The target is a homing endonuclease LAGLIDADG domain-containing protein from Mycobacteriaceae.

Target sequence: MPLPQHGPGRKHSRTIALGPWRQDLVDQATEDFLRGLIHSDGCRVIANDRGVASIRYHFTNRSEDILGLFTDALDNLDIPWTRSTKYVVSIYRKAATARLDEFIGPKR

Starting nanobody, numbered sequentially along the chain: QLQLVESGGGLVQAGGSMRLSCAASGSIAFSFMGWHRQAPGKQRELVAAIFLSRTIYDDSVKGRFTISRDNTKNTVYLQMNSLKVEDTAVYYCARYGKKRGEEDYWGQGTQVTVSS

Predicted complex (target, then binder):
């Protein structure tokens, strides 16, 4: 019963998909998108939690659609997030904020 | 399930222009989209691809073809200028997987024929 798949849309040729452009394009475009959103409606703060300093990112927007685009972009980069309020998505795990720090940079 | 429908193909003289459209049945805002083509007796090859704000092109079409999209219409476009006989092919729209294990999806294709 285990049969090879030959139907349309099931298997894709690898001749073009393995080029270095594909992986770089996805990662770079997603980082650009996140940088734009965070510079527009986000912030980076240093929290003091009972004597322990930590880096946190917050993104605030009243649009569920825009919040969804923001979290989809984080998911593309495997950056974990939390919905901290109805309008706020937050990132506070140490590895996650370190990853954002690699590309967010100062505003402008 | 995402469906992709190409349109806009046909017959055009060399040096002419044509615009292909790919209508998707769902949102493409975070989709990795592209165009491939397959000429008779040849393998399917990348023409252009777009994800978010970034694009890539095969060297054979740079400067002549432009990929773009309209997220409000869930449509990807391929503007083809300065067409050559060698551009004759079936053109396929694709939504590429972005994660390990995610499959690519293909439309049915639209024929472009460039006559001399």
């Amino acid at each position: 019963m285990p049969l090879p798949q030959h139907g349309p849309g099931r298997k894709h040729s690898r001749t073009i998909a393995l080029g270095p452009w594909r992986q770089d394009l996805v990662d770079q475009a997603t980082e650009d998108f996140l940088r734009g959103l965070i510079h527009s409606d986000g912030c980076r703060v240093i929290a003091n939690d009972r004597g322990v300093a930590s880096i946190r990112y917050h993104f605030t927007n009243r649009s569920e659609d825009i919040l969804g685009l923001f979290t989809d972009a984080l998911d593309n980069l495997d950056i974990p997030w939390t919905r901290s309020t109805k309008y706020v998505v937050s990132i506070y795990r140490k590895a996650a904020t370190a990853r954002l720090d690699e590309f967010i940079g100062p505003k402008r | 399930q995402l469906q992709l429908v190409e349109s806009g193909g046909g017959l055009v003289q060399a040096g002419g222009s044509m615009r292909l459209s790919c209508a998707a049945s769902g949102s493409i805002a975070f989709s990795f989209m592209g165009w491939h083509r397959q000429a008779p007796g040849k393998q399917r090859e990348l023409v252009a691809a777009i994800f978010l704000s970034r694009t890539i092109y095969d060297d054979s079409v740079k400067g002549r073809f432009t990929i773009s999209r309209d997220n409000t219409k869930n449509t990807v476009y391929l503007q083809m200028n300065s067409l050559k006989v060698e551009d004759t092919a079936v053109y396929y729209c694709a939504r590429y997987g972005k994660k390990r294990g995610e499959e690519d999806y293909w439309g049915q294709g639209t024929q472009v024929t460039v006559s001399s």

All structures and outcomes here are computed, not measured.

The binder's CDR2 rests Leu52 against target Ala29 and Phe33, while Ser53 grazes target Asp32. Is predicted binding lost with Leu52His/Ser53Tyr?

Result: Yes, it declines, so the starting design remains the template, the best design so far. No reliable pose emerges. Histidine may be too polar for this patch, or tyrosine too bulky.

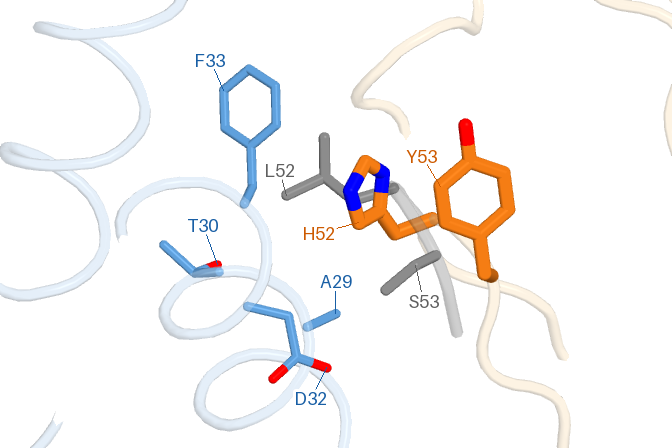
Leu52His/Ser53Tyr near target Ala29, Asp32 and Phe33, with old side chains gray, new ones orange and target residues blue. In every panel, a dashed line is a polar contact in that particular model; some don't hold up in repeat predictions, and the text doesn't count them.

In CDR1, binder Phe30 lies against target Phe33, Leu69, Asp72 and Ala73, sharing Phe33 with binder Leu52. Does Phe30Trp/Leu52Phe attach better than the template?

Result: No, it is predicted to attach less well. Its placement is uncertain, but two enlarged side chains may crowd the same patch.

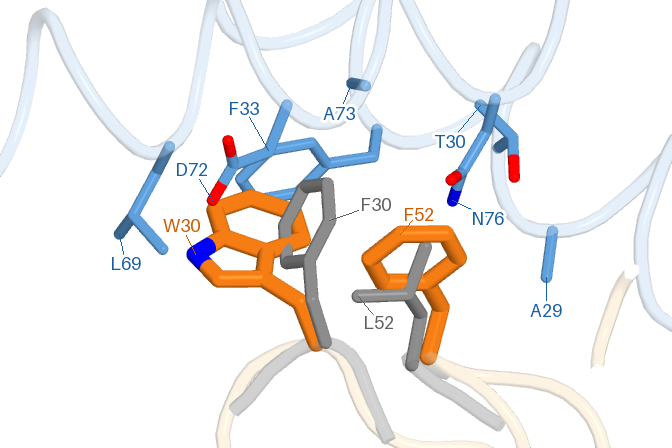
Phe30Trp/Leu52Phe, overlaid on the template's pose, near target Ala29, Phe33 and Leu69.

Binder Phe32 touches target Arg22, Leu25 and Val26, and Asp104 in CDR3 forms a salt bridge with that arginine. Should we expect Phe32Tyr/Asp104Gln to leave binding intact, or change it?

Result: The predicted change is for the worse, with no dependable pose. A buried hydroxyl or the missing negative charge could be responsible.

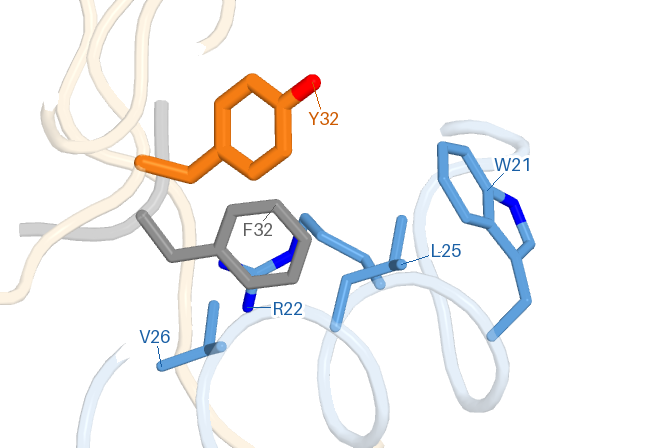
Phe32Tyr beside target Trp21, Arg22, Leu25 and Val26.

Asp104Ser alters only the binder's salt-bridge partner for target Arg22. Does this variant bind more tightly or more loosely than the template?

Result: More loosely, by prediction. The geometry is unresolved, but a short, neutral serine presumably cannot replace the charge pairing.

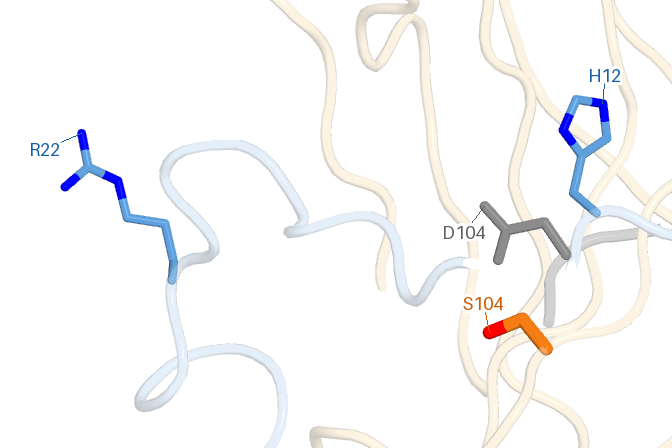
Asp104Ser with target His12 and Arg22.

Ser53Thr/Asp104Thr puts threonine at the binder's light contact with target Asp32 and at its bridge to target Arg22. What happens to predicted affinity?

Result: It falls, and the binder cannot be placed with confidence. Losing the acid would again explain this, though the mutation at 53 may contribute.

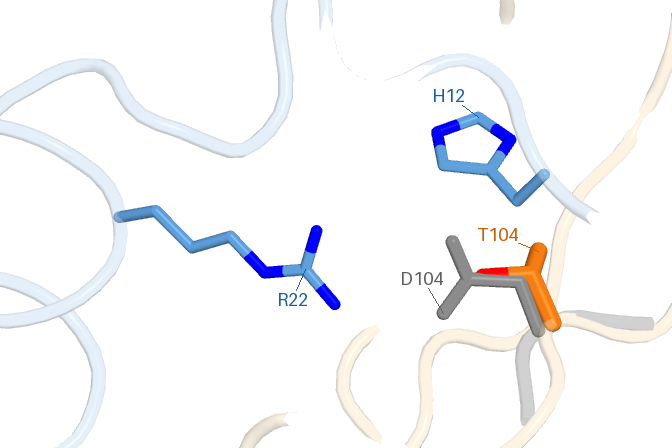
Asp104Thr, overlaid on the template's pose, with target His12 and Arg22.

Tyr96 in the binder's CDR3 also leans on target Arg22. Is binding lost with Tyr96Ser?

Result: Yes, predicted binding declines. There is no trustworthy pose to inspect, but serine is probably too small to cover the arginine's long side chain.

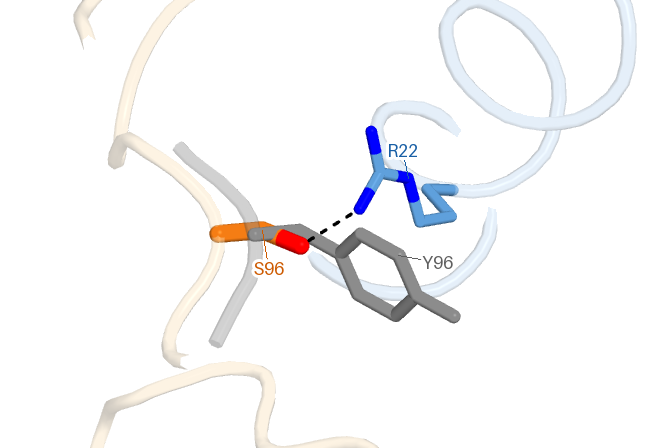
Tyr96Ser beside target Arg22.

Binder Arg54 lies along target Leu25, Gln28 and Ala29, with a hydrogen bond to Gln28 and a salt bridge to target Asp32. Binder Phe32 covers target Arg22, Leu25 and Val26. Does Phe32Asp/Arg54Tyr attach better?

Result: No, modelled attachment is weaker and the pose uncertain. Putting a charge against hydrophobic residues and removing a salt bridge could both be costly.

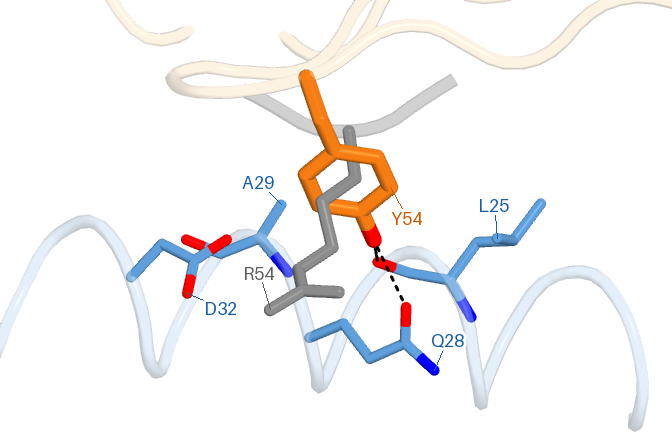
Arg54Tyr with target Leu25, Gln28, Ala29 and Asp32.

The binder's own Ala29, in CDR1, makes no steady contact, and its Ser53 only brushes target Asp32. Should Ala29Asp/Ser53Pro leave binding intact, or change it?

Result: Predicted binding changes for the worse, without a reliable pose. The old contacts do not explain this; proline may distort CDR2, or the new acid may be unwelcome.

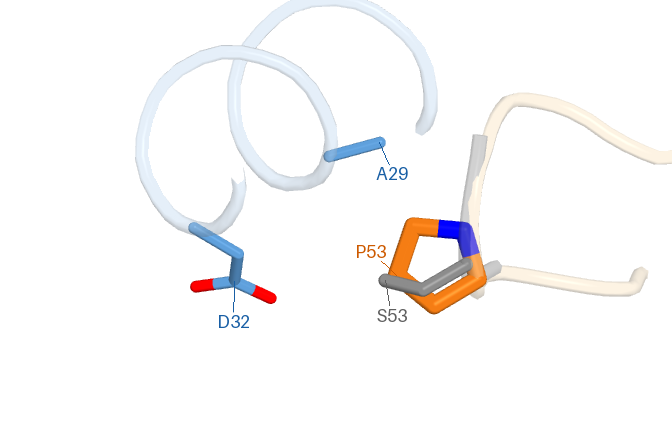
Ser53Pro, overlaid on the template's pose, near target Ala29 and Asp32.

Phe51 in the binder's CDR2 sits on target Leu25, Val26 and Ala29. Does Phe51His bind more tightly or more loosely?

Result: More loosely, the prediction says. Its contacts cannot be assigned, but a polar ring is probably a poor match for this hydrophobic helix face.

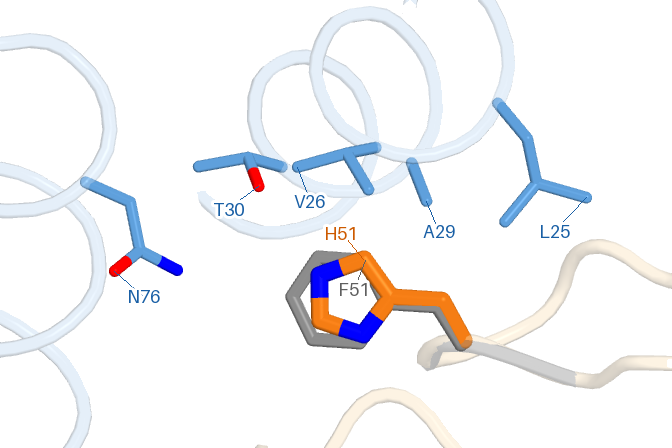
Phe51His, overlaid on the template's pose, with target Leu25, Val26 and Ala29.

Glu103 in the binder's CDR3 has no steady partner on the target. How does predicted affinity respond to Glu103Gln?

Result: It holds about steady, and the template stays. The glutamine just grazes target Thr15. Unlike its neighbour Asp104, this acid appears dispensable.

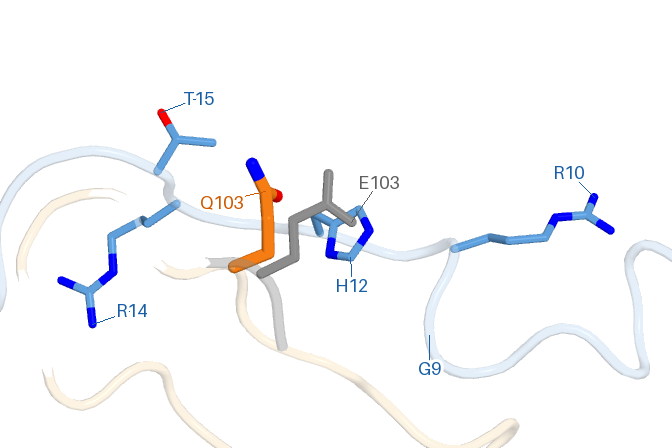
Glu103Gln near target Arg10, His12, Arg14 and Thr15.

Binder Arg54 and Asp104 pair with target Asp32 and Arg22, respectively. Is binding lost with Arg54Thr/Asp104His?

Result: Yes, computed binding declines, and no clear pose is found. Giving up both salt bridges is a likely cause, though their shares cannot be separated.

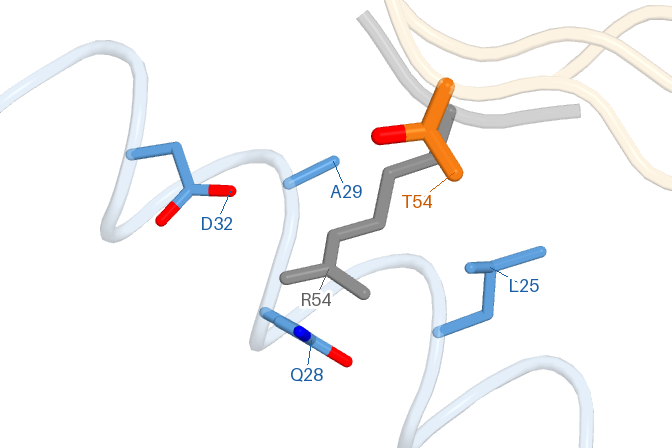
Arg54Thr with target Leu25, Gln28, Ala29 and Asp32.

Phe32Trp enlarges the binder's CDR1 ring that meets target Arg22, Leu25 and Val26. Does the binder attach better than before?

Result: No, it is expected to attach less well. The pose is in doubt, but there may be too little room for an indole here.

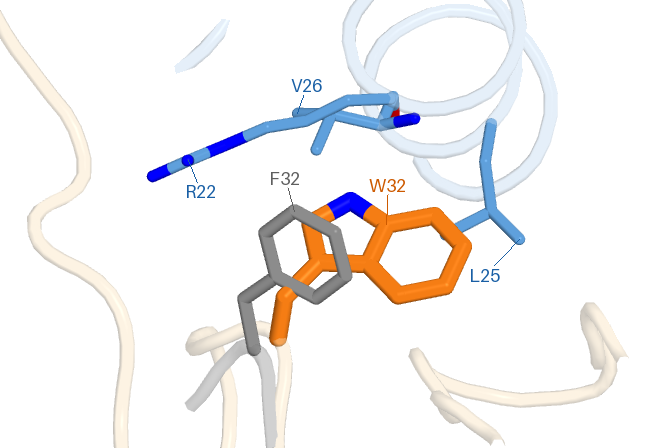
Phe32Trp, overlaid on the template's pose, against target Arg22, Leu25 and Val26.

Binder Leu52 contacts target Ala29 and Phe33, while binder Thr55 scarcely reaches target Leu25. Should we expect Leu52Met/Thr55Lys to leave binding intact, or change it?

Result: Predicted binding is left about intact, and the template is kept. Both new residues retain the old contacts, suggesting that flexible, nonpolar methionine can stand in for leucine. As the pose shifts, binder Ser53 gains a hydrogen bond to target Asp32, and binder Phe30 leaves target Asp72 and Ala73.

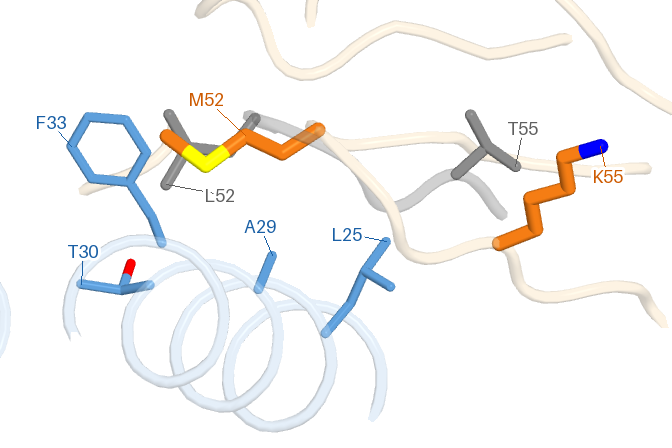
Leu52Met/Thr55Lys with target Leu25, Ala29 and Phe33.

Glu103Arg reverses the charge of a binder residue that lacks a steady contact. Does this variant bind more tightly or more loosely?

Result: More tightly, by prediction, and it becomes the template. The pose shifts, yet the arginine finds no lasting partner either, so direct contacts do not explain the gain. Loop shape or longer-range electrostatics may be involved.

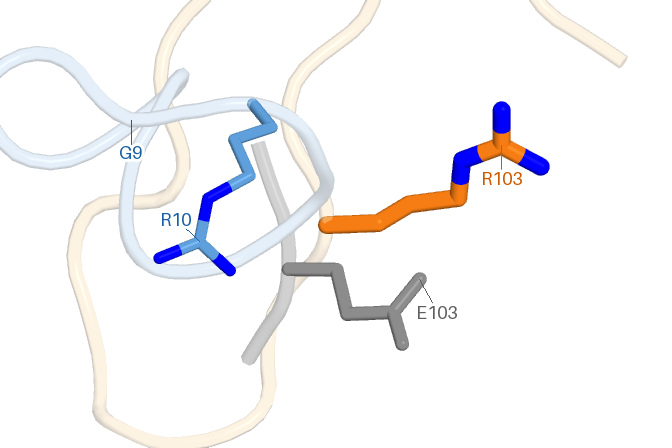
Glu103Arg near target Gly9 and Arg10.

On this new template, binder Asp104 still pairs with target Arg22. What does Asp104Ile do to predicted affinity?

Result: It falls, leaving no dependable pose. A hydrophobic replacement fares poorly just as the polar ones do, which points to the negative charge as the useful feature.

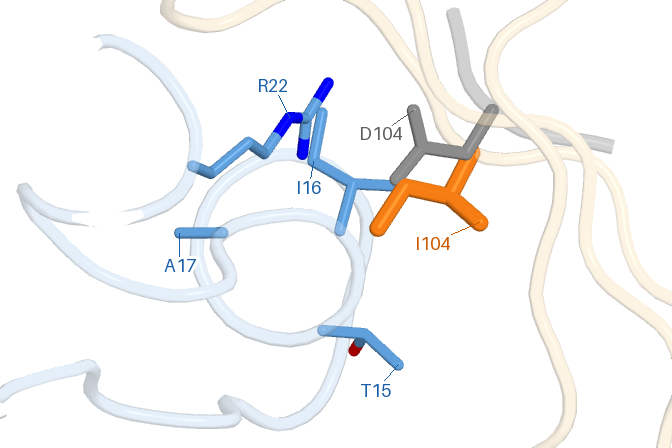
Asp104Ile, overlaid on the template's pose, near target Ile16, Ala17 and Arg22.

Binder Tyr96 now touches target Leu18 and Arg22, and Lys99, also in CDR3, rests on target Asn76. Is binding lost with Tyr96Leu/Lys99Arg?

Result: No, predicted binding is gained, and both mutations join the template. Leu96 keeps the contact with target Arg22. Arg99 forms a salt bridge with target Asp72 and hydrogen bonds to its backbone and to Asn76. In the shifted pose, binder Lys98 reaches target Val26, while binder Phe30 leaves target Asp72 and Ala73. Arginine's several hydrogen-bond donors plausibly help, but neither mutation is tested alone.

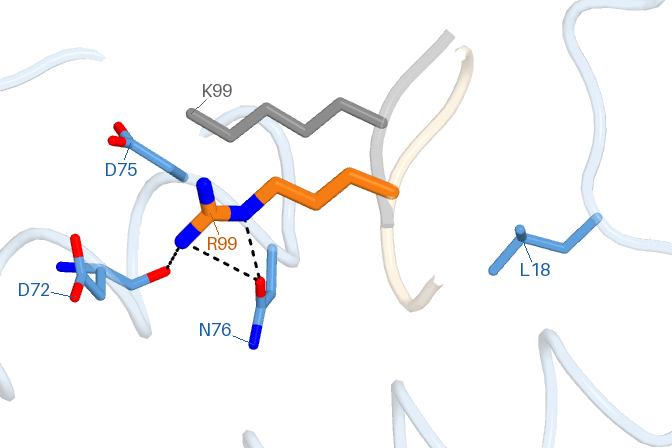
Lys99Arg with target Asp72, Asp75 and Asn76.

Binder Phe30 still lies against target Phe33 and Leu69, and binder Arg100 against target Ile16. Does Phe30Tyr/Arg100Ala attach better?

Result: Yes, it is predicted to attach better, and both mutations are carried forward. Tyr30 keeps the same partners, while Ala100 only skims target Arg14 and Ala17. These contacts offer no clear explanation. Removing a positive charge near target Arg14 might help, as might the added hydroxyl.

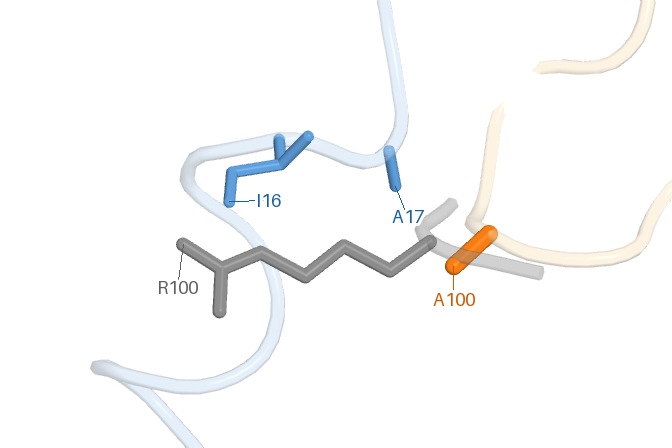
Arg100Ala beside target Ile16 and Ala17.

In this template, binder Phe32 meets target Trp21, Arg22, Leu25 and Val26. Should Phe32Leu leave binding intact, or change it?

Result: Predicted binding changes for the better, making this the template. Leu32 touches only target Arg22 and Leu25. However, binder Ile56 gains target Leu25 as binder Arg54 lets it go, and binder Leu96 reaches target Trp21. A smaller hydrophobic residue may let its neighbours settle closer, consistent with the poorer predictions for variants carrying bulky tryptophan or tyrosine, or charged aspartate.

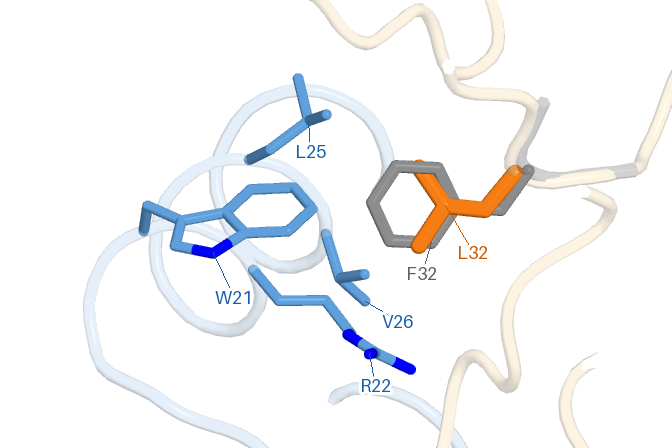
Phe32Leu with target Trp21, Arg22, Leu25 and Val26.

The best design overall carries Phe30Tyr/Phe32Leu/Tyr96Leu/Lys99Arg/Arg100Ala/Glu103Arg. Its predicted binding is far better than the starting design's, and its interface is modelled with confidence.

Final sequence: QLQLVESGGGLVQAGGSMRLSCAASGSIAYSLMGWHRQAPGKQRELVAAIFLSRTIYDDSVKGRFTISRDNTKNTVYLQMNSLKVEDTAVYYCARLGKRAGERDYWGQGTQVTVSS

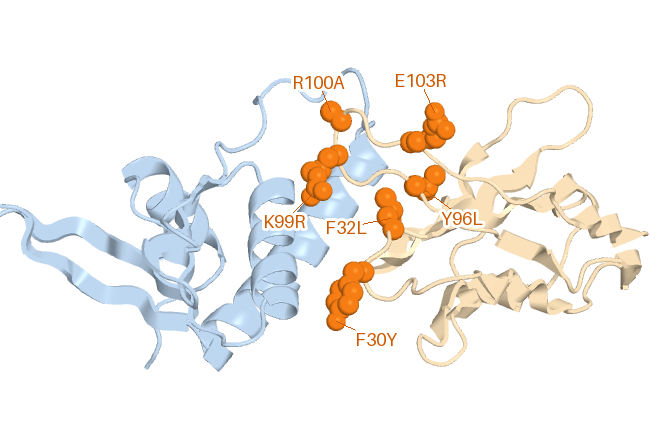
The final complex, with the target pale blue, the binder pale orange and side chains that differ from the start as orange spheres.

So what does this target want from a binder? The predictions favor hydrophobic cover for the helical surface running from target Trp21 to Phe33. Binder Phe51 and Leu52 supply it, with leucines at 32 and 96, while binder Ile56, Ala49 and framework Leu46 gather around target Trp21. Binder Tyr30 extends the cover to target Leu69, and methionine appears tolerable at 52.

Around that core, the predictions favor matched charges: binder Asp104 for target Arg22, binder Arg54 for target Asp32, and binder Lys98 and Arg99 for target Asp72. Hydrogen bonds reinforce these pairs, from the backbone of binder Gly97 to target Arg22 and from binder Ser53 to target Asp32. Arginine is preferred at binder position 103, for reasons the contacts leave open.

They disfavor removing the binder's acid at 104, placing histidine at 51 or serine at 96, and enlarging residue 32. On the less certain evidence of paired mutations, they also argue against replacing Arg54, putting rings at 52, or introducing tryptophan at 30, an acid at 32, or proline or tyrosine at 53.